A glutamate lay on a strand in the middle of our site, an acidic side chain between hydrophobic neighbors. It belonged to the large ribosomal subunit protein bL21, our target, and the binder was a nanobody. None of these nanobodies was made or assayed; every structure and binding effect I describe is a prediction.

The target sequence: MVYAIVRAGGRQEKVSVGDFVTLNRVPGGAGSTIELPALLLVDGDKVTSAAADLAKVTVTAEILQDLRGPKIVIQKFKNKTGYKKRQGHRQELTKVKITGIK

The starting nanobody: QVQLVESGGSLVQPGGSLRLSCAASGRTFLIHTMGWFRQAPGKEREFVAAINWKGGSTNYADSAKGRFTLSRDNTKNTVYLQMNSLKPDDTAVYYCAASEISYPNFREENADYWGQGTQVTVSS

Predicted structure:
Amino acid sequence: MVYAIVRAGGRQEKVSVGDFVTLNRVPGGAGSTIELPALLLVDGDKVTSAAADLAKVTVTAEILQDLRGPKIVIQKFKNKTGYKKRQGHRQELTKVKITGIK
Amino acid sequence: QVQLVESGGSLVQPGGSLRLSCAASGRTFLIHTMGWFRQAPGKEREFVAAINWKGGSTNYADSAKGRFTLSRDNTKNTVYLQMNSLKPDDTAVYYCAASEISYPNFREENADYWGQGTQVTVSS
């Protein structure tokens, strides 16, 4: 079983070929290929963790589509009037498919 | 946890040449794209050139094609921007930038790391 721990957008994800991963927005159209940095590679009993060895590891992914995260509503009070203020916000995301780990 | 340090900015005459260097240190195995942006006074920062770390492929802005060459030292975490046939319009602060992801279209908002900039001035 081959998997890698990758870092994208400041988060770590455990991935194998065929996995779908949601990342912070990555520019490029659907079908574009990107490479992600590996922090660890596991191939059965073989573990690759040294920086020099990891520099040779390639994790490839294909951009599938852009997504938006759930809407976040923020409520605030102002003075004694009981005033509420709502602000909408959505995180920009990209769905990718892991196509290779080597 | 990657630091980028530019060097090589100088005053040169029109038609002259200059080579900029950008050295990366720290957890450099995270880097999959390195490149250069520049900002002239009163203008927005613009893309100049980028190299994908793994494949070595380069991409250039139209203003740089044919005059600038981006290269990488395979034994160091350093990229070089060779600038030839310099024009006054090339006057700017040049910034090295890097990203942990190999982007098909490296843009300013994709940079995870920035250098402090090096001034290039092209003037008689």

I number each chain sequentially, without an antibody scheme. That glutamate was the target's Glu35, and the binder's Ser102, in CDR3, paired with its backbone. Nearby, the binder's Glu100 formed a salt bridge with target Arg7. From CDR1, Phe29 rested on target Leu39 and the helical residues Ala51, Leu54 and Ala55. A script chose the mutations, always applying them to the running best.

We checked G55S with E100W in silico, and it looked like a downgrade. The binder's Gly55, in CDR2, had made no steady contact, whereas Glu100 had paired with target Arg7 and touched Pro37. The mutant could not be placed reliably. Losing the charge pair was a plausible cause, though the two mutations were not separated.

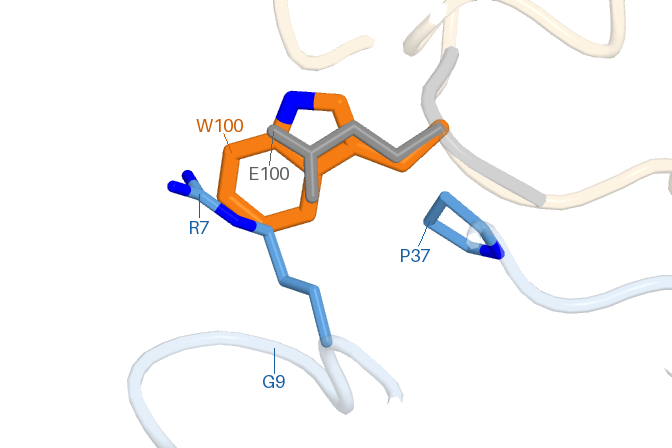
E100W near target Arg7, Gly9 and Pro37, with the old side chain gray, the new one orange and target residues blue, as in all close-ups. In every panel, a dashed line is a polar contact in that particular model; only those that persist from model to model count as bonds in the text.

The predicted verdict on E100M with Y103F was greatly reduced binding. Methionine could not form a salt bridge with target Arg7, and phenylalanine removed the hydroxyl from a CDR3 tyrosine that had lain against target Val26 and Pro27. No dependable pose emerged, and we kept the starting design.

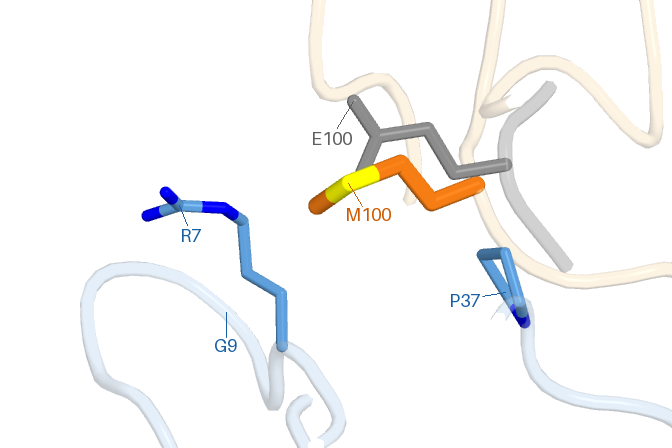
E100M beside target Arg7, Gly9 and Pro37.

The expected effect on affinity of F29M with L30V was strongly detrimental. The binder's Phe29 had covered the hydrophobic patch around the target's helix, and Leu30 had touched target Pro37. A flexible chain and a shorter branch may have covered these surfaces poorly, but the pose was too uncertain to tell.

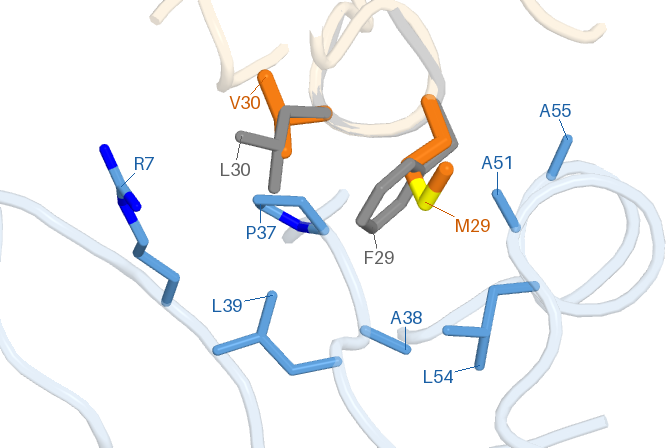
F29M and L30V laid onto the earlier design's pose, with target Arg7, Pro37, Leu39, Ala51, Leu54 and Ala55.

Compared with the running best, the binder carrying N105E showed a predicted gain in affinity. Asn105, in CDR3, had only grazed target Pro27; glutamate settled against both Pro27 and Gly28, perhaps thanks to its extra length. The binder's Pro104 also picked up target Ile34, while Phe29 let go of target Leu39 and Leu30 eased off Pro37. We carried N105E forward.

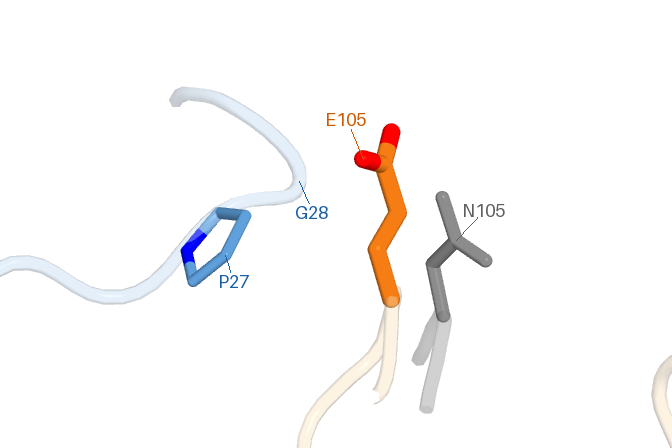
N105E beside target Pro27 and Gly28.

For R27G with E100Q, modelled binding showed a large loss against the new running best. Glycine removed a CDR1 arginine that had sat close to the like charge of target Arg7, which might seem helpful. But glutamine also neutralized Arg7's salt-bridge partner, and no convincing pose remained. Every replacement of the binder's Glu100 had fared badly, although always alongside another mutation.

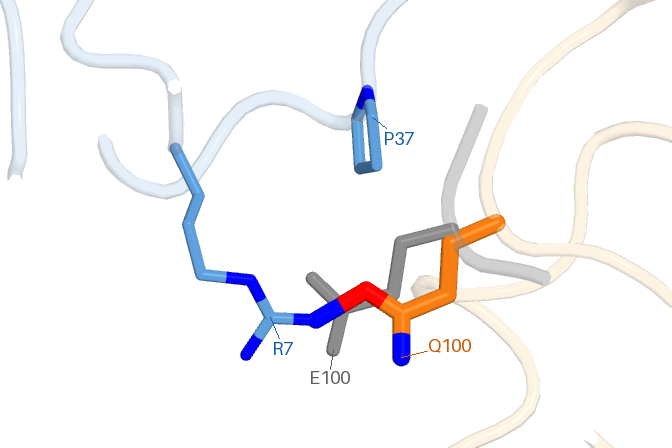
E100Q near target Arg7 and Pro37.

I'd call N110H a heavy loser for predicted binding. The binder's Asn110, late in CDR3, had leaned on target Pro27, and with histidine the complex could not be modelled with confidence. The bulkier ring may have fitted poorly there or disturbed the shape of CDR3.

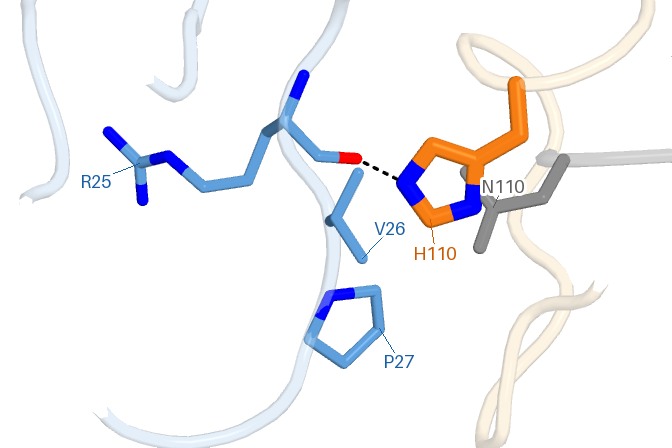
N110H beside target Arg25, Val26 and Pro27.

We checked K54R with G55R in silico, and it looked like a major upgrade. In CDR2, Arg54 kept the hydrogen bonds that lysine had made to the backbone of target Ala55 and Val57. Arg55 formed a salt bridge with target Glu35, where glycine had offered no lasting contact, while the binder's Pro104 slipped off target Ser32. The new charge pair was an attractive explanation, but the gain belonged to the two mutations together, and both entered the running best.

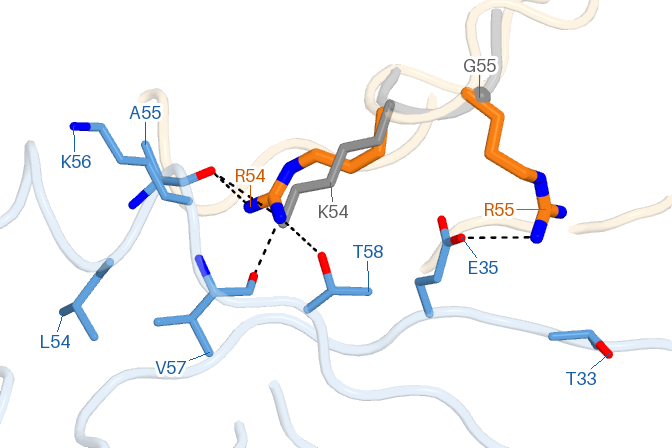
K54R and G55R with target Thr33, Glu35, Ala55, Val57 and Thr58.

The computed verdict on F29G with L30Y was sharply reduced binding. Glycine removed the binder's ring from target Ala51, Leu54 and Ala55. Tyrosine put a ring next door, where leucine had only brushed target Arg7, Pro37 and Leu39. The mutant had no trustworthy pose, so nothing suggested that one ring could stand in for the other.

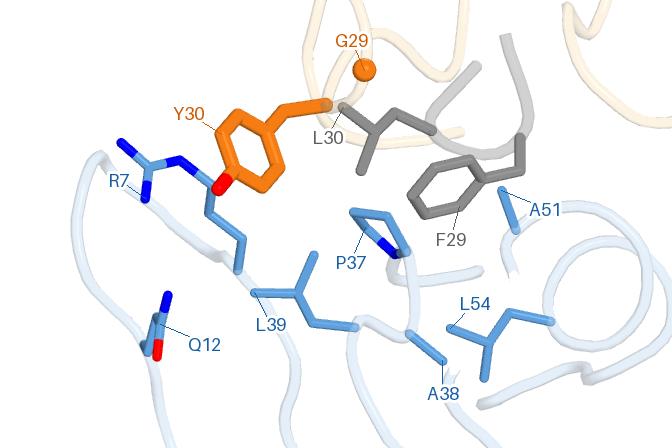
F29G and L30Y near target Arg7, Pro37, Leu39, Ala51 and Leu54.

The predicted effect on affinity of F29H alone was detrimental. Histidine met the same target residues as phenylalanine had: Ala51, Leu54 and Ala55. The contacts therefore did not explain the loss; I suspect a smaller, more polar ring was a poorer match for this nonpolar surface.

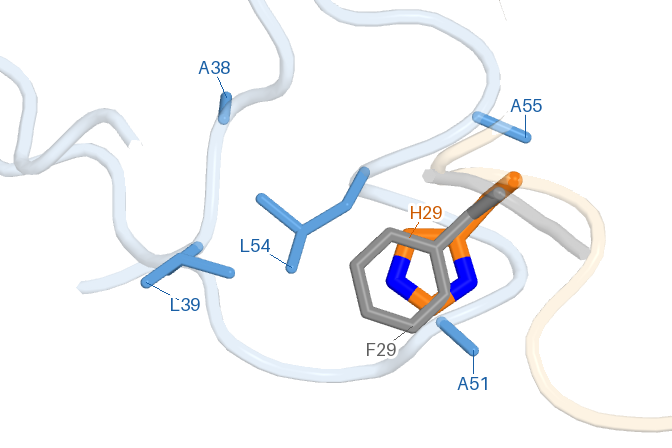
F29H against target Ala51, Leu54 and Ala55.

Relative to the running best, the binder carrying F29W and S102D showed a large predicted loss of affinity. Tryptophan enlarged the ring facing the target's helix. Aspartate replaced a serine that had hydrogen-bonded to both the backbone and side chain of target Glu35, putting acid beside acid. Either crowding or repulsion could explain why no clear pose was found.

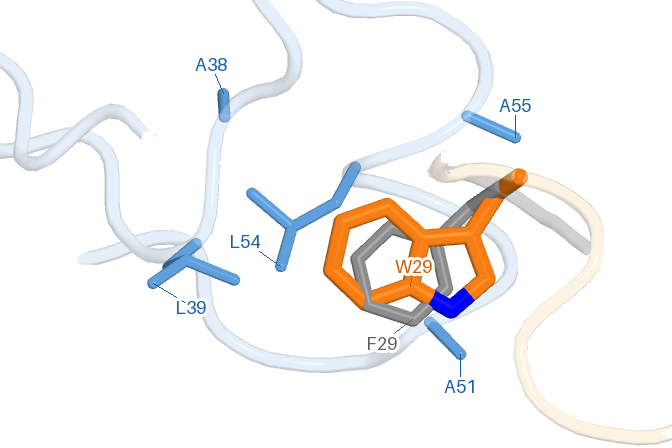
F29W near target Leu39, Ala51, Leu54 and Ala55.

When we examined P104Q, computed binding fell far below the running best. The binder's proline had rested on target Ile34; glutamine traded that for a hydrogen bond to target Ser32. Proline also restricts the backbone, so I would infer that one polar contact could not repay the lost packing and stiffness in CDR3.

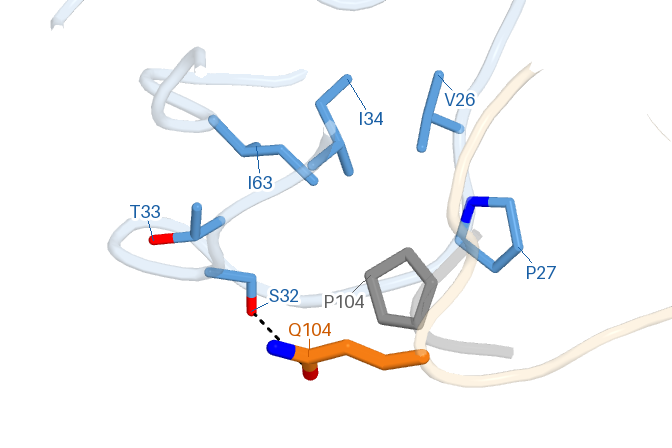
P104Q with target Ser32, Thr33 and Ile34.

I'd call R107F a loser for modelled binding. Both arginine and phenylalanine at this CDR3 position lay against target Pro27, so the contacts offered no explanation. An aromatic ring often suits proline, but here it brought no predicted benefit.

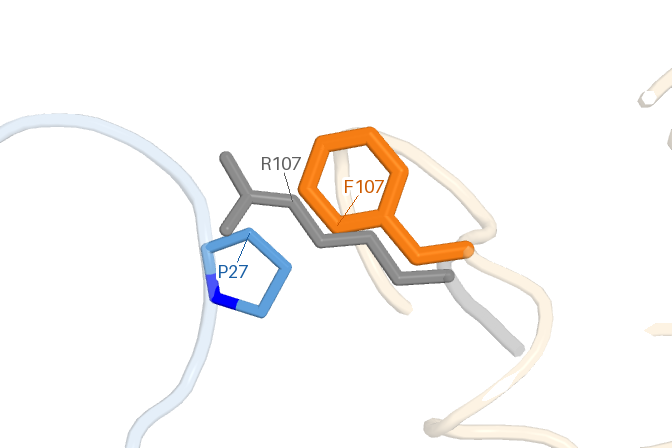
R107F beside target Pro27.

We checked R55H in silico, and it looked like a downgrade. The binder's histidine still touched target Glu35 and hydrogen-bonded to it, but the salt bridge was gone. Histidine is shorter and mostly neutral, so this single mutation suggested that arginine's charge and reach mattered.

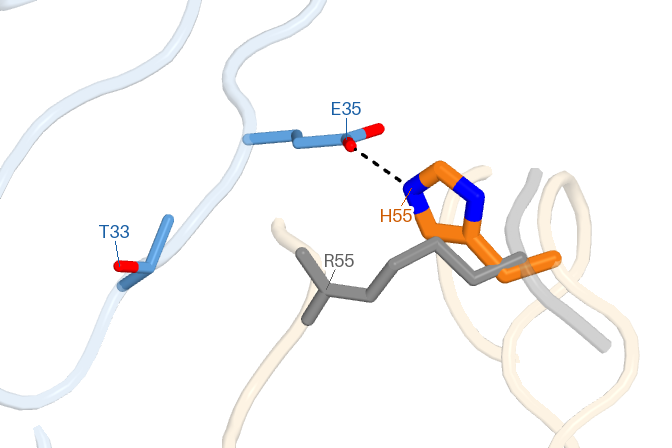
R55H with target Thr33 and Glu35.

The predicted verdict on R27W with H32Y was much weaker binding. Tryptophan removed the CDR1 positive charge near target Arg7, and tyrosine enlarged a residue that had nestled against target Glu35, Leu36 and Pro37. The mutant's placement was unreliable. Added bulk may have been the trouble, at either position.

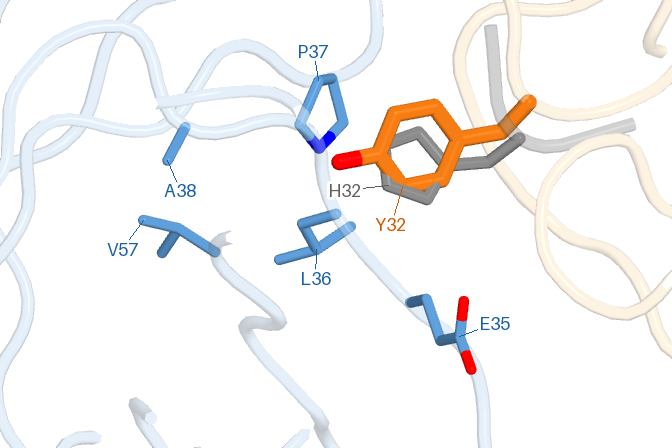
H32Y near target Glu35, Leu36 and Pro37.

The expected effect on affinity of L30I with Y103L was detrimental. Isoleucine sat more firmly on target Pro37 than the binder's Leu30 had, while Leu103 only skimmed target Val26 and Pro27, where tyrosine had packed. Elsewhere, the binder's Glu100 pressed against target Arg7 and Asn110 hydrogen-bonded to the backbone of target Arg25, but Pro104 lost target Ile34. That lost packing may have outweighed the additions.

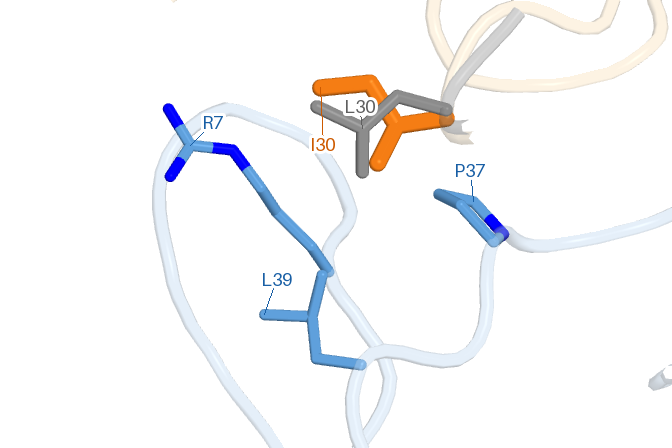
L30I with target Arg7, Pro37 and Leu39.

Against the running best, the binder carrying R55Y and S102D showed a steep predicted drop in affinity. Both old residues had engaged target Glu35, arginine through a salt bridge and serine through hydrogen bonds. The mutant withdrew a positive charge and added a negative one, plausibly repelling the glutamate, and it yielded no credible pose.

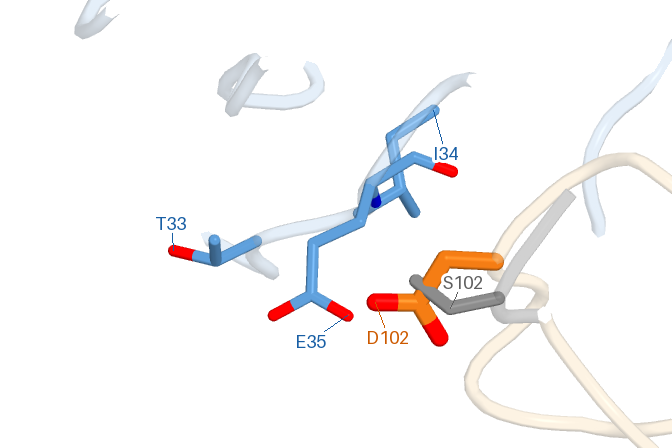
S102D laid onto the earlier design's pose, with target Thr33, Ile34 and Glu35.

For F29L, modelled binding came out far below the running best. Leucine reached only target Ala51, giving up Leu54 and Ala55. The binder's Glu100 also lost target Pro37, and Glu105 lost target Pro27. Hydrophobicity alone seemed insufficient; the patch apparently favored a broad ring, which fitted the milder penalty for histidine.

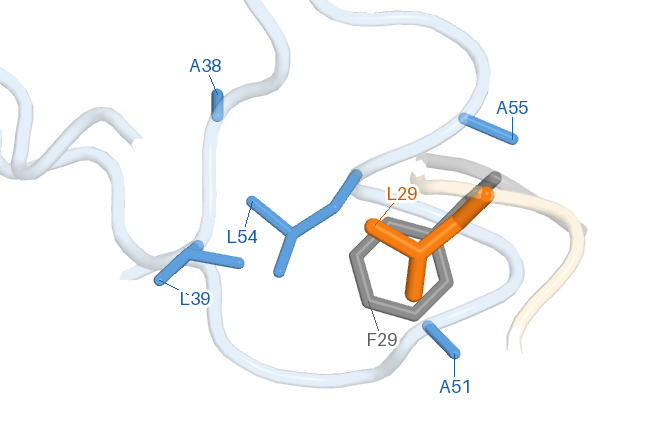
F29L near target Ala51, Leu54 and Ala55.

I'd call H32N with Y103Q a winner for predicted binding. The binder's Asn32 kept target Glu35 but released Leu36 and Pro37, and Gln103 made only glancing contact with target Val26 and Pro27. Meanwhile the binder's Arg55 gained packing on target Thr33 and Ile101 on target Leu23, although Arg54 lost its hydrogen bond to target Val57. The smaller side chains may have let the loops reseat, but neither mutation could be credited alone. We kept both.

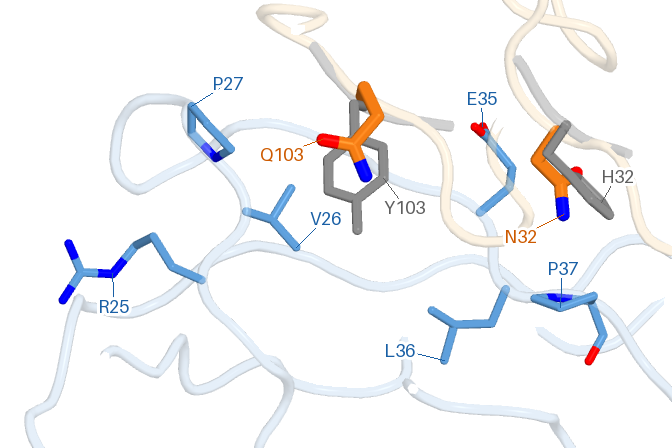
H32N and Y103Q with target Val26, Pro27, Glu35, Leu36 and Pro37.

That mutant was the overall best. It carried H32N, K54R, G55R, Y103Q and N105E, had a confidently modelled interface, and was predicted to bind far better than the start.

Its sequence: QVQLVESGGSLVQPGGSLRLSCAASGRTFLINTMGWFRQAPGKEREFVAAINWRRGSTNYADSAKGRFTLSRDNTKNTVYLQMNSLKPDDTAVYYCAASEISQPEFREENADYWGQGTQVTVSS

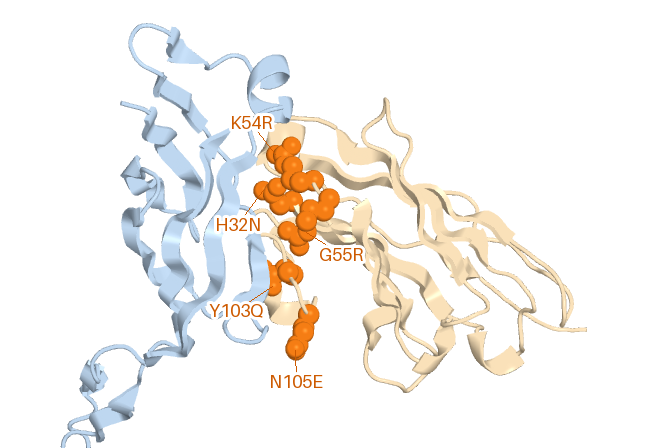
The final complex, with the target pale blue, the binder pale orange and side chains that differ from the start as orange spheres.

So what did this target want? The predictions favored surrounding its Glu35 with complementary partners from the binder: arginine at 55 for a salt bridge, serine at 102 for hydrogen bonds, and asparagines at 32 and 52 alongside. They favored phenylalanine at binder position 29 on the target's helix and, less certainly, glutamate at 100 opposite target Arg7. The binder's Arg54 held the backbone of target Ala55, Ile101 and Pro104 supplied hydrophobic packing, and Glu105, Arg107 and Asn110 were the preferred residues toward target Pro27. Position 103 accepted glutamine, at least together with Asn32.

The predictions argued against replacing the binder's Phe29 or Pro104, weakening the charge at 55, or putting rings at 107 or 110. On the evidence of paired mutations only, they also discouraged neutralizing Glu100, placing an acid at 102 and adding bulk to CDR1.